Scientist: The target is small ribosomal subunit protein bS6: MRKYETVFIVNPDLDDEATEAVVEKILDTINNTKGEVVKADKWGTKKLAYEVQDYKAGYYTVVNFKGEAETVDELERVYRITDTILKFLILKDEE

The starting nanobody, numbered sequentially along its chain, is: DVQLQASGGGSVQAGGSLRLSCVASQNVSLFELLGWYRQVPGSQRERVALIFGGLAAYAGSVEGRFTISRDNAKNSIYLQMNNLKPEDSAVYYCRAYRGRNYWGQGTQVTVSS

Predicted starting complex, target first:
Amino acid sequence: MRKYETVFIVNPDLDDEATEAVVEKILDTINNTKGEVVKADKWGTKKLAYEVQDYKAGYYTVVNFKGEAETVDELERVYRITDTILKFLILKDEE
Amino acid sequence: DVQLQASGGGSVQAGGSLRLSCVASQNVSLFELLGWYRQVPGSQRERVALIFGGLAAYAGSVEGRFTISRDNAKNSIYLQMNNLKPEDSAVYYCRAYRGRNYWGQGTQVTVSS
């Protein structure tokens, strides 16, 4: 397994239950594809002081996980089809 | 190649403030993620603050006290640290990501009671 980090932003207009469901979907995707969630930091909703993009807020989650190539491929696919995820990034953890 | 130069650390009494700076050798707008991390000897490096998607996000232990920002004109990111506590003492590292991670060399922050 290789070590990875992913950060994703959930639509801030969702209620708490819907937000948690999106986060859980991402964690399950990792666990169901031969991956292992190591740590999940739910940093909550953040707002901009000024307009610089289409969105002025978002719910931030950062996840450290271990996985295979199939883990990353499926995670990226799930991100791209999940309308409530505004932005995401998958990074190799080089430490 | 990208180089990050961290500075602004030092010693301060509890309740004080410091501003950390990190100068990049390339325009900071090119990076998908920018951040500050900290590490106490013998412990794992912990995430402190991130800029991603144009938004700033913070660890709960520093929210309301720390502010991450960037200045594209100066190729810099900053961490303004207010109301410092002894628990904030650590080596602080800046991070930039674009296809791979780039780390600053670290700057020591020491907060005494």

Colleague: The structures and binding effects here, however plausible, are computed rather than measured.

Scientist: Can I order the binder with Glu32→Leu, Leu50→Glu and Tyr58→Val without worrying about losing binding?

Colleague: Yes, binding is predicted to improve, so this becomes the parent sequence. Binder position 50 trades packing on target Trp43 for a hydrogen bond to target Tyr60, despite the like charge of target Glu5 nearby. Leu32 rests on target Leu89 as the glutamate did, and the Val58 backbone gains a hydrogen bond to target Lys46. No single swap can take the credit.

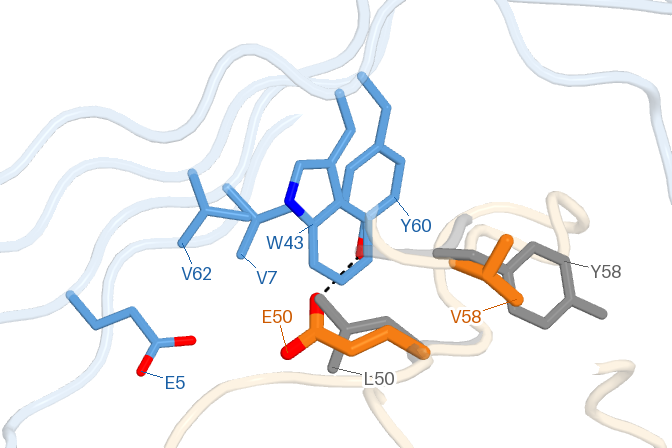
Leu50→Glu and Tyr58→Val, with old side chains gray, new ones orange, and target Glu5, Val7, Trp43, Tyr60 and Val62 blue. Throughout, dashed lines are the polar contacts of just the one model drawn; a bond that most other predictions lack is treated as absent in the text.

Scientist: Which direction does affinity move with Ala57→Pro in the binder?

Colleague: Upward, in the prediction, and the swap is kept. Proline touches the same target residues as alanine: Trp43, Lys46 and Tyr60. Meanwhile, binder Ile51, Gly54 and Ala56 gain contacts with target Tyr50, so the rigid ring may help by reshaping the CDR2 loop.

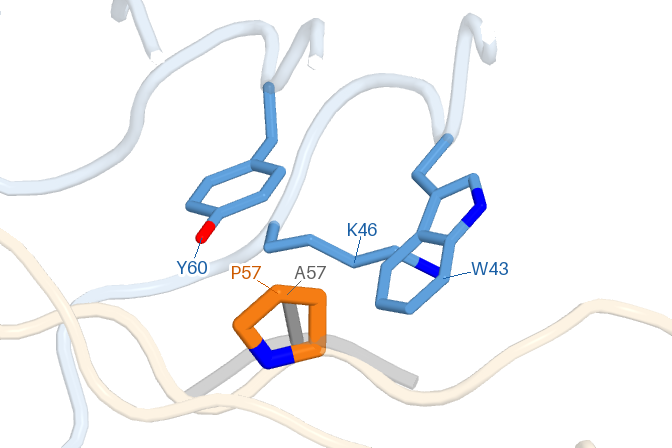
Ala57→Pro beside target Trp43, Lys46 and Tyr60.

Scientist: Does the variant with Leu34→Met, Pro57→Ala and Val58→Tyr lose affinity?

Colleague: Yes, predicted affinity falls sharply, and the parent sequence stays. Binder position 34 has no stable contact either way, and 57 keeps its partners. The Tyr58 backbone bonds to target Lys46, but binder Gly54 and Ala56 lose contacts with target Tyr50, and binder Leu55 leaves target Tyr60. A less well seated loop may be the cause.

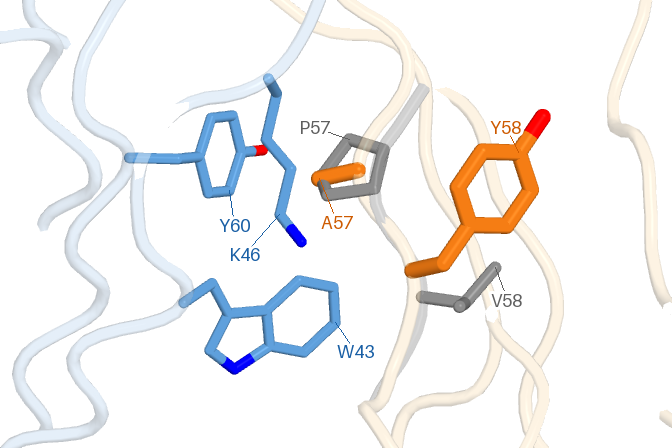
Pro57→Ala and Val58→Tyr near target Trp43, Lys46 and Tyr60.

Scientist: Can I order Ile51→Leu with Pro57→Ala and keep binding?

Colleague: Yes, binding is expected to improve, making this the new parent sequence. Both positions keep their partners, with Leu51 against target Tyr50. Binder Gly54 adds a hydrogen bond to that tyrosine, binder Leu55 reaches target Tyr55, and framework Arg47 bonds to target Asn64. Leucine's different branching may settle the loop, and proline is evidently dispensable alongside it.

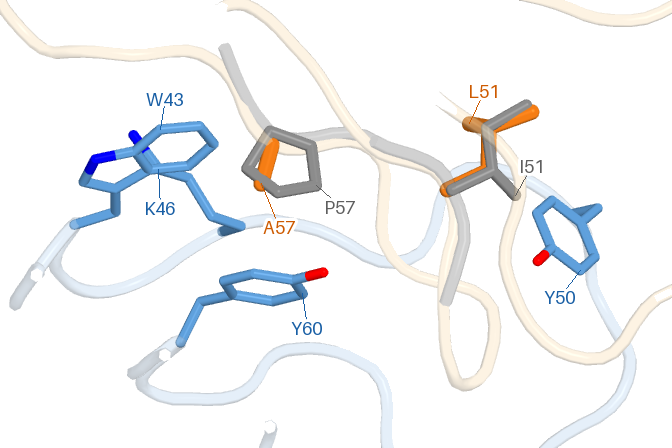
Pro57→Ala and Ile51→Leu with target Trp43, Lys46, Tyr50 and Tyr60.

Scientist: Which way does affinity go with Arg100→Ile in CDR3?

Colleague: Nowhere much; predicted affinity stays about level, and the swap is not kept. The arginine only grazes target Glu94 and isoleucine finds no lasting partner, so this side chain probably contributes little.

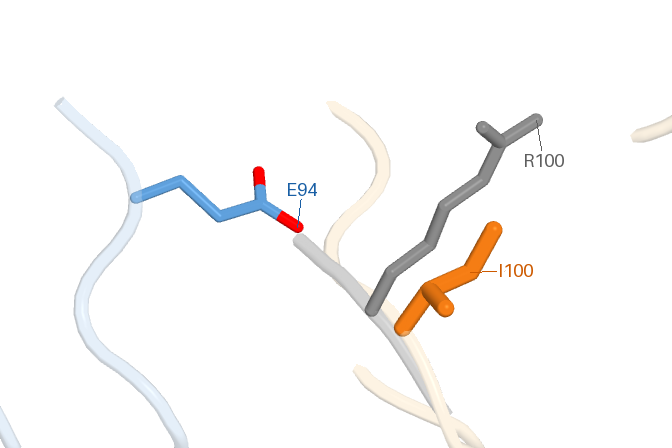
Arg100→Ile near target Glu94.

Scientist: Does the Leu55→Val variant lose affinity?

Colleague: Yes, a large loss is predicted. Binder Leu55 nestles among target Ile9, Lys46, Leu48, Tyr55, Ala57, Gly58 and Tyr60. Valine retains only Ile9, Lys46 and Tyr60, and the surrounding loop loses contacts with target Tyr50 and Tyr55. It seems too short to fill this pocket, so leucine stays.

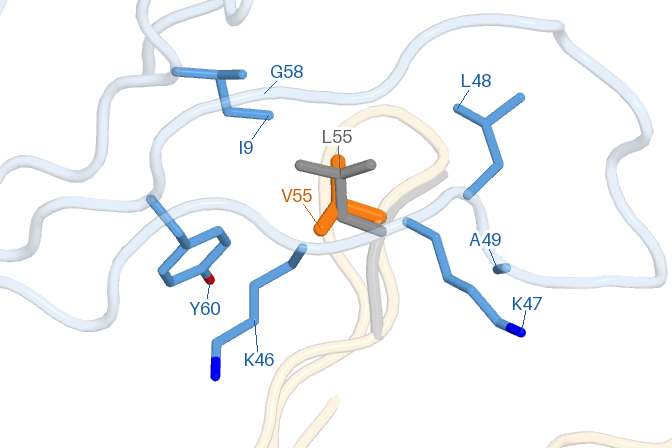
Leu55→Val among target Ile9, Lys46, Leu48, Gly58 and Tyr60.

Scientist: Can I order Gly53→Arg without risking binding?

Colleague: No, modelled binding drops steeply. The binder's Gly53 backbone hydrogen-bonds to target Tyr55. Arginine gives that up to lie against target Lys87, another positive side chain, and binder Gly54 loses its bond to the target Tyr50 backbone. The loop may need glycine's small size and backbone freedom here.

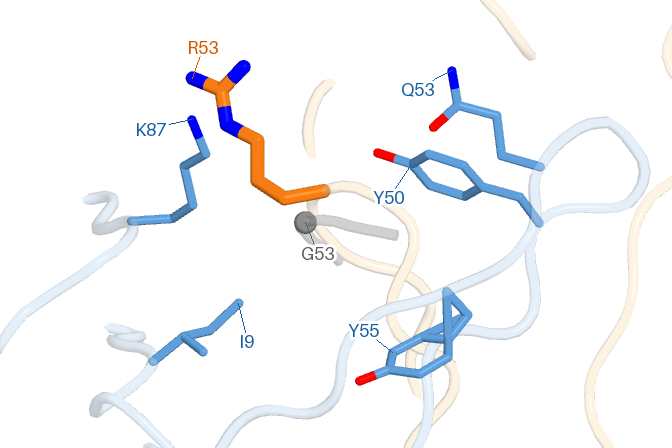
Gly53→Arg with target Ile9, Tyr50, Gln53, Tyr55 and Lys87.

Scientist: Where does affinity move with Leu55→Ile and Val58→Tyr?

Colleague: Far downward, by prediction. Binder position 58 only brushes the target either way. Ile55 misses target Leu48, Tyr55 and Gly58, while binder Gly53 and Gly54 lose hydrogen bonds. The echo of valine suggests that branching next to the backbone suits this pocket poorly, though Tyr58 may share the blame.

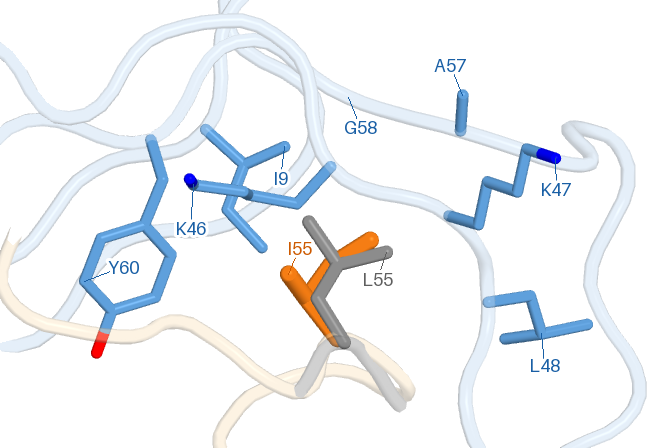
Leu55→Ile among target Ile9, Lys46, Leu48, Ala57, Gly58 and Tyr60.

Scientist: Does Leu33→Tyr in CDR1 cost affinity?

Colleague: Yes, the computed loss is large. Tyrosine keeps leucine's contact with target Leu89 and adds Leu91, but binder Arg47 loses its salt bridge to target Asp41 and its hydrogen bond to target Asn64. The larger ring may shift how the binder sits on the target's strands.

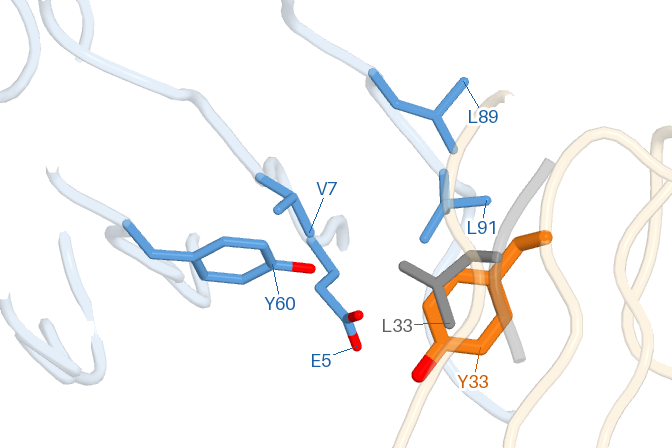
Leu33→Tyr beside target Glu5, Val7, Tyr60, Leu89 and Leu91.

Scientist: Could I order Glu50→Trp, Leu51→Phe and Leu55→Phe together without losing binding?

Colleague: No, binding is expected to be much weaker. Trp50 covers target Val7, Trp43, Tyr60 and Val62 but lacks glutamate's hydrogen bond. Phe51 adds target Ala49, while Phe55 reaches target Lys87 and leaves much of leucine's pocket. Binder Phe52 also comes off target Tyr60. Together the rings may crowd the loop, despite the new contacts.

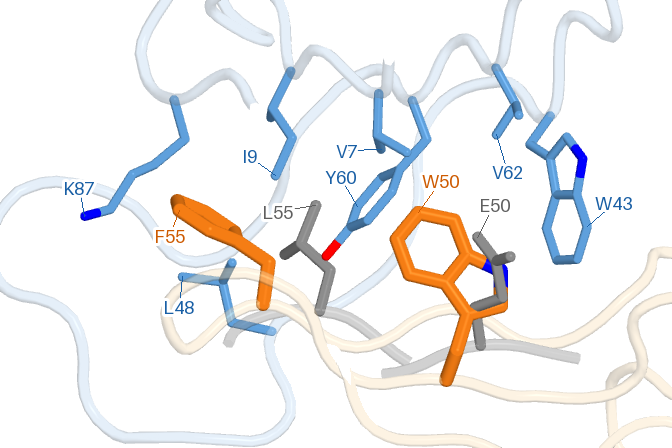
Leu55→Phe and Glu50→Trp with target Val7, Ile9, Trp43, Leu48, Tyr60, Val62 and Lys87.

Scientist: Which direction does affinity take with Glu50→Ile alone?

Colleague: Sharply downward, in the prediction. Isoleucine removes the like-charge pairing with target Glu5 and touches target Trp43, but cannot hydrogen-bond to target Tyr60. Binder Phe52, Gly53 and Gly54 lose contacts too. Glutamate's bond appears to be worth more than the repulsion costs.

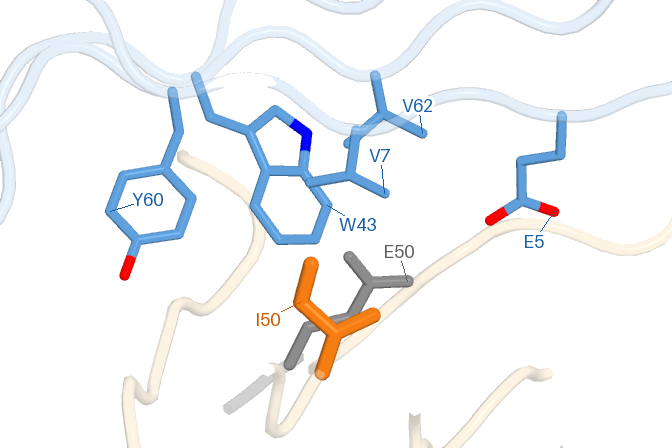
Glu50→Ile near target Glu5, Val7, Trp43, Tyr60 and Val62.

Scientist: Does the variant with Leu33→Ile, Leu51→Ala and Phe52→Leu lose affinity?

Colleague: Yes, it is predicted to lose a great deal. No reliable bound arrangement emerges, so new contacts cannot explain it. In the parent sequence, Leu33 meets target Leu89, Leu51 meets target Tyr50, and Phe52 spans target Val7, Ile9, Tyr60, Lys87, Phe88 and Leu89. Altering all three plausibly removes too much support.

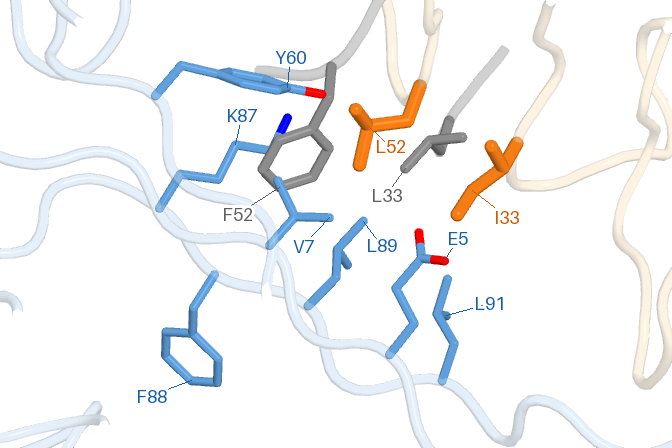
Phe52→Leu and Leu33→Ile with target Val7, Tyr60, Lys87, Phe88, Leu89 and Leu91.

Scientist: Can I order Leu32→Glu with Gly53→Ala and count on keeping binding?

Colleague: No, predicted binding falls a long way. Binder position 32 still touches target Leu89. Ala53 exchanges the bond to target Tyr55 for contact with target Lys87, and binder Gly54 loses its bonds to target Tyr50. This resembles the arginine variant, so even a methyl may be too much, though Glu32 could contribute.

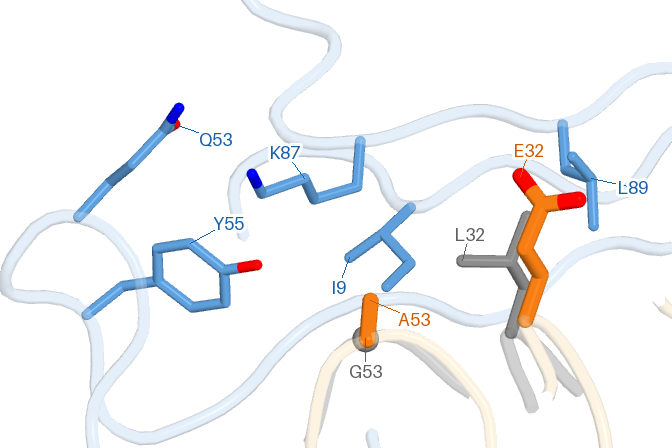
Gly53→Ala and Leu32→Glu near target Ile9, Gln53, Tyr55, Lys87 and Leu89.

Scientist: Which way does affinity move with Phe52→Met and Gly53→Leu?

Colleague: Downward, by a wide predicted margin. Methionine holds target Val7, Ile9 and Leu89 but loses the ring's contacts with Tyr60, Lys87 and Phe88. Leu53 lies on target Lys87 and Leu89, without glycine's bond to target Tyr55. Either swap could be responsible.

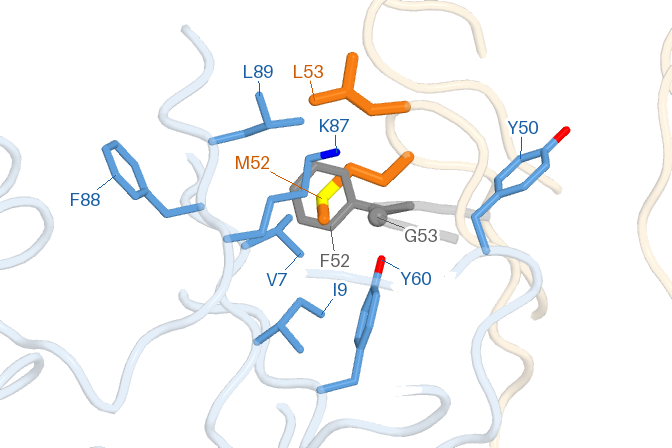
Phe52→Met and Gly53→Leu among target Val7, Ile9, Tyr60, Lys87, Phe88 and Leu89.

Scientist: Does the Leu51→Tyr variant lose affinity?

Colleague: Yes, modelled affinity is far lower. Tyrosine keeps target Tyr50 and adds target Ala49, yet binder Gly54 loses a hydrogen bond to Tyr50, and binder Arg47 loses its links to target Asp41 and Asn64. The extra bulk may displace polar contacts both nearby and across the interface.

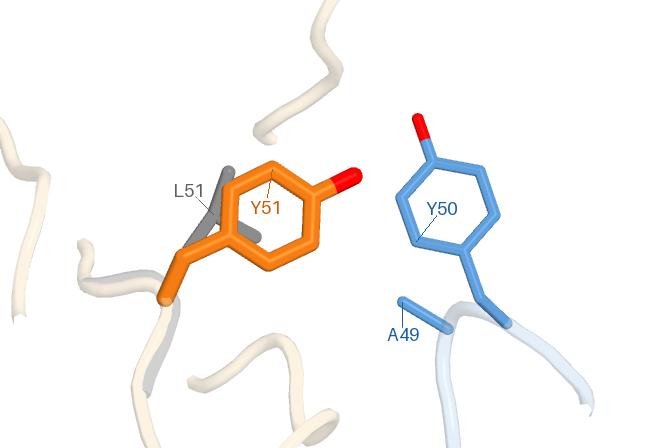
Leu51→Tyr beside target Ala49 and Tyr50.

Scientist: Can I order Leu33→Ala with Ala57→Gly without worrying about binding?

Colleague: No, a severe drop is predicted, with no dependable placement on the target. Binder Leu33 normally rests on target Leu89, and binder Ala57 on target Trp43, Lys46 and Tyr60. Trimming both probably strips away useful packing, but their effects cannot be separated.

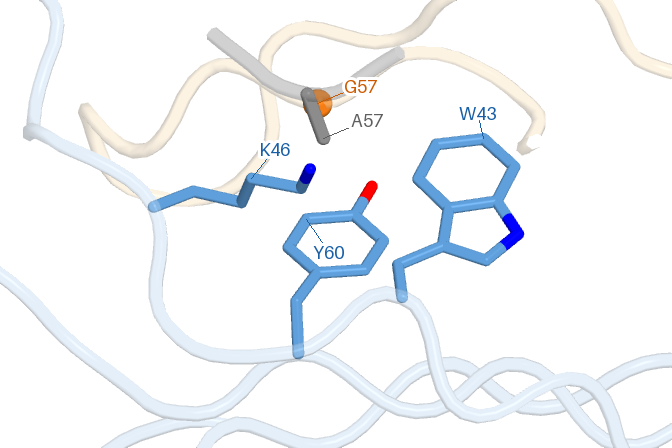
Ala57→Gly near target Trp43, Lys46 and Tyr60.

Scientist: Which design comes out best overall?

Colleague: The parent sequence carrying Glu32→Leu, Leu50→Glu, Ile51→Leu and Tyr58→Val. It is predicted to bind far better than the start, with a confidently modelled interface: DVQLQASGGGSVQAGGSLRLSCVASQNVSLFLLLGWYRQVPGSQRERVAELFGGLAAVAGSVEGRFTISRDNAKNSIYLQMNNLKPEDSAVYYCRAYRGRNYWGQGTQVTVSS

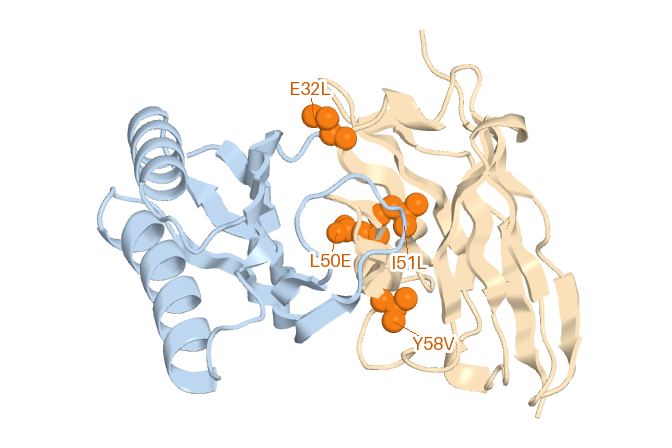
The final complex, with the target pale blue, the binder pale orange and side chains that differ from the start as orange spheres.

Scientist: So what does this target want from a binder?

Colleague: The predictions favor a closely fitted CDR2. That means an aromatic Phe52 across the target's strands, Leu55 in the pocket around target Ile9, Leu48 and Tyr60, and a medium-sized aliphatic Leu51 on target Tyr50. Glycines at binder positions 53 and 54 offer backbone hydrogen bonds to the target's loop, and binder Glu50 supplies a polar partner for target Tyr60.

Around that core, they favor binder Leu32 and Leu33 on target Leu89, and compact alanine or proline at binder position 57. The modelled interface also includes binder Tyr97 on target Leu89 and Leu91, and salt bridges from binder Arg47 to target Glu5 and Asp41, binder Arg95 to Glu5, and binder Glu63 to target Lys46, though no swap tests these.

The predictions argue against replacing binder Gly53, putting valine or isoleucine at 55 or a hydrophobic residue at 50, and enlarging 33 or 51 to tyrosine. Extra local packing seems a poor trade when it costs the hydrogen bonds and salt bridges around it.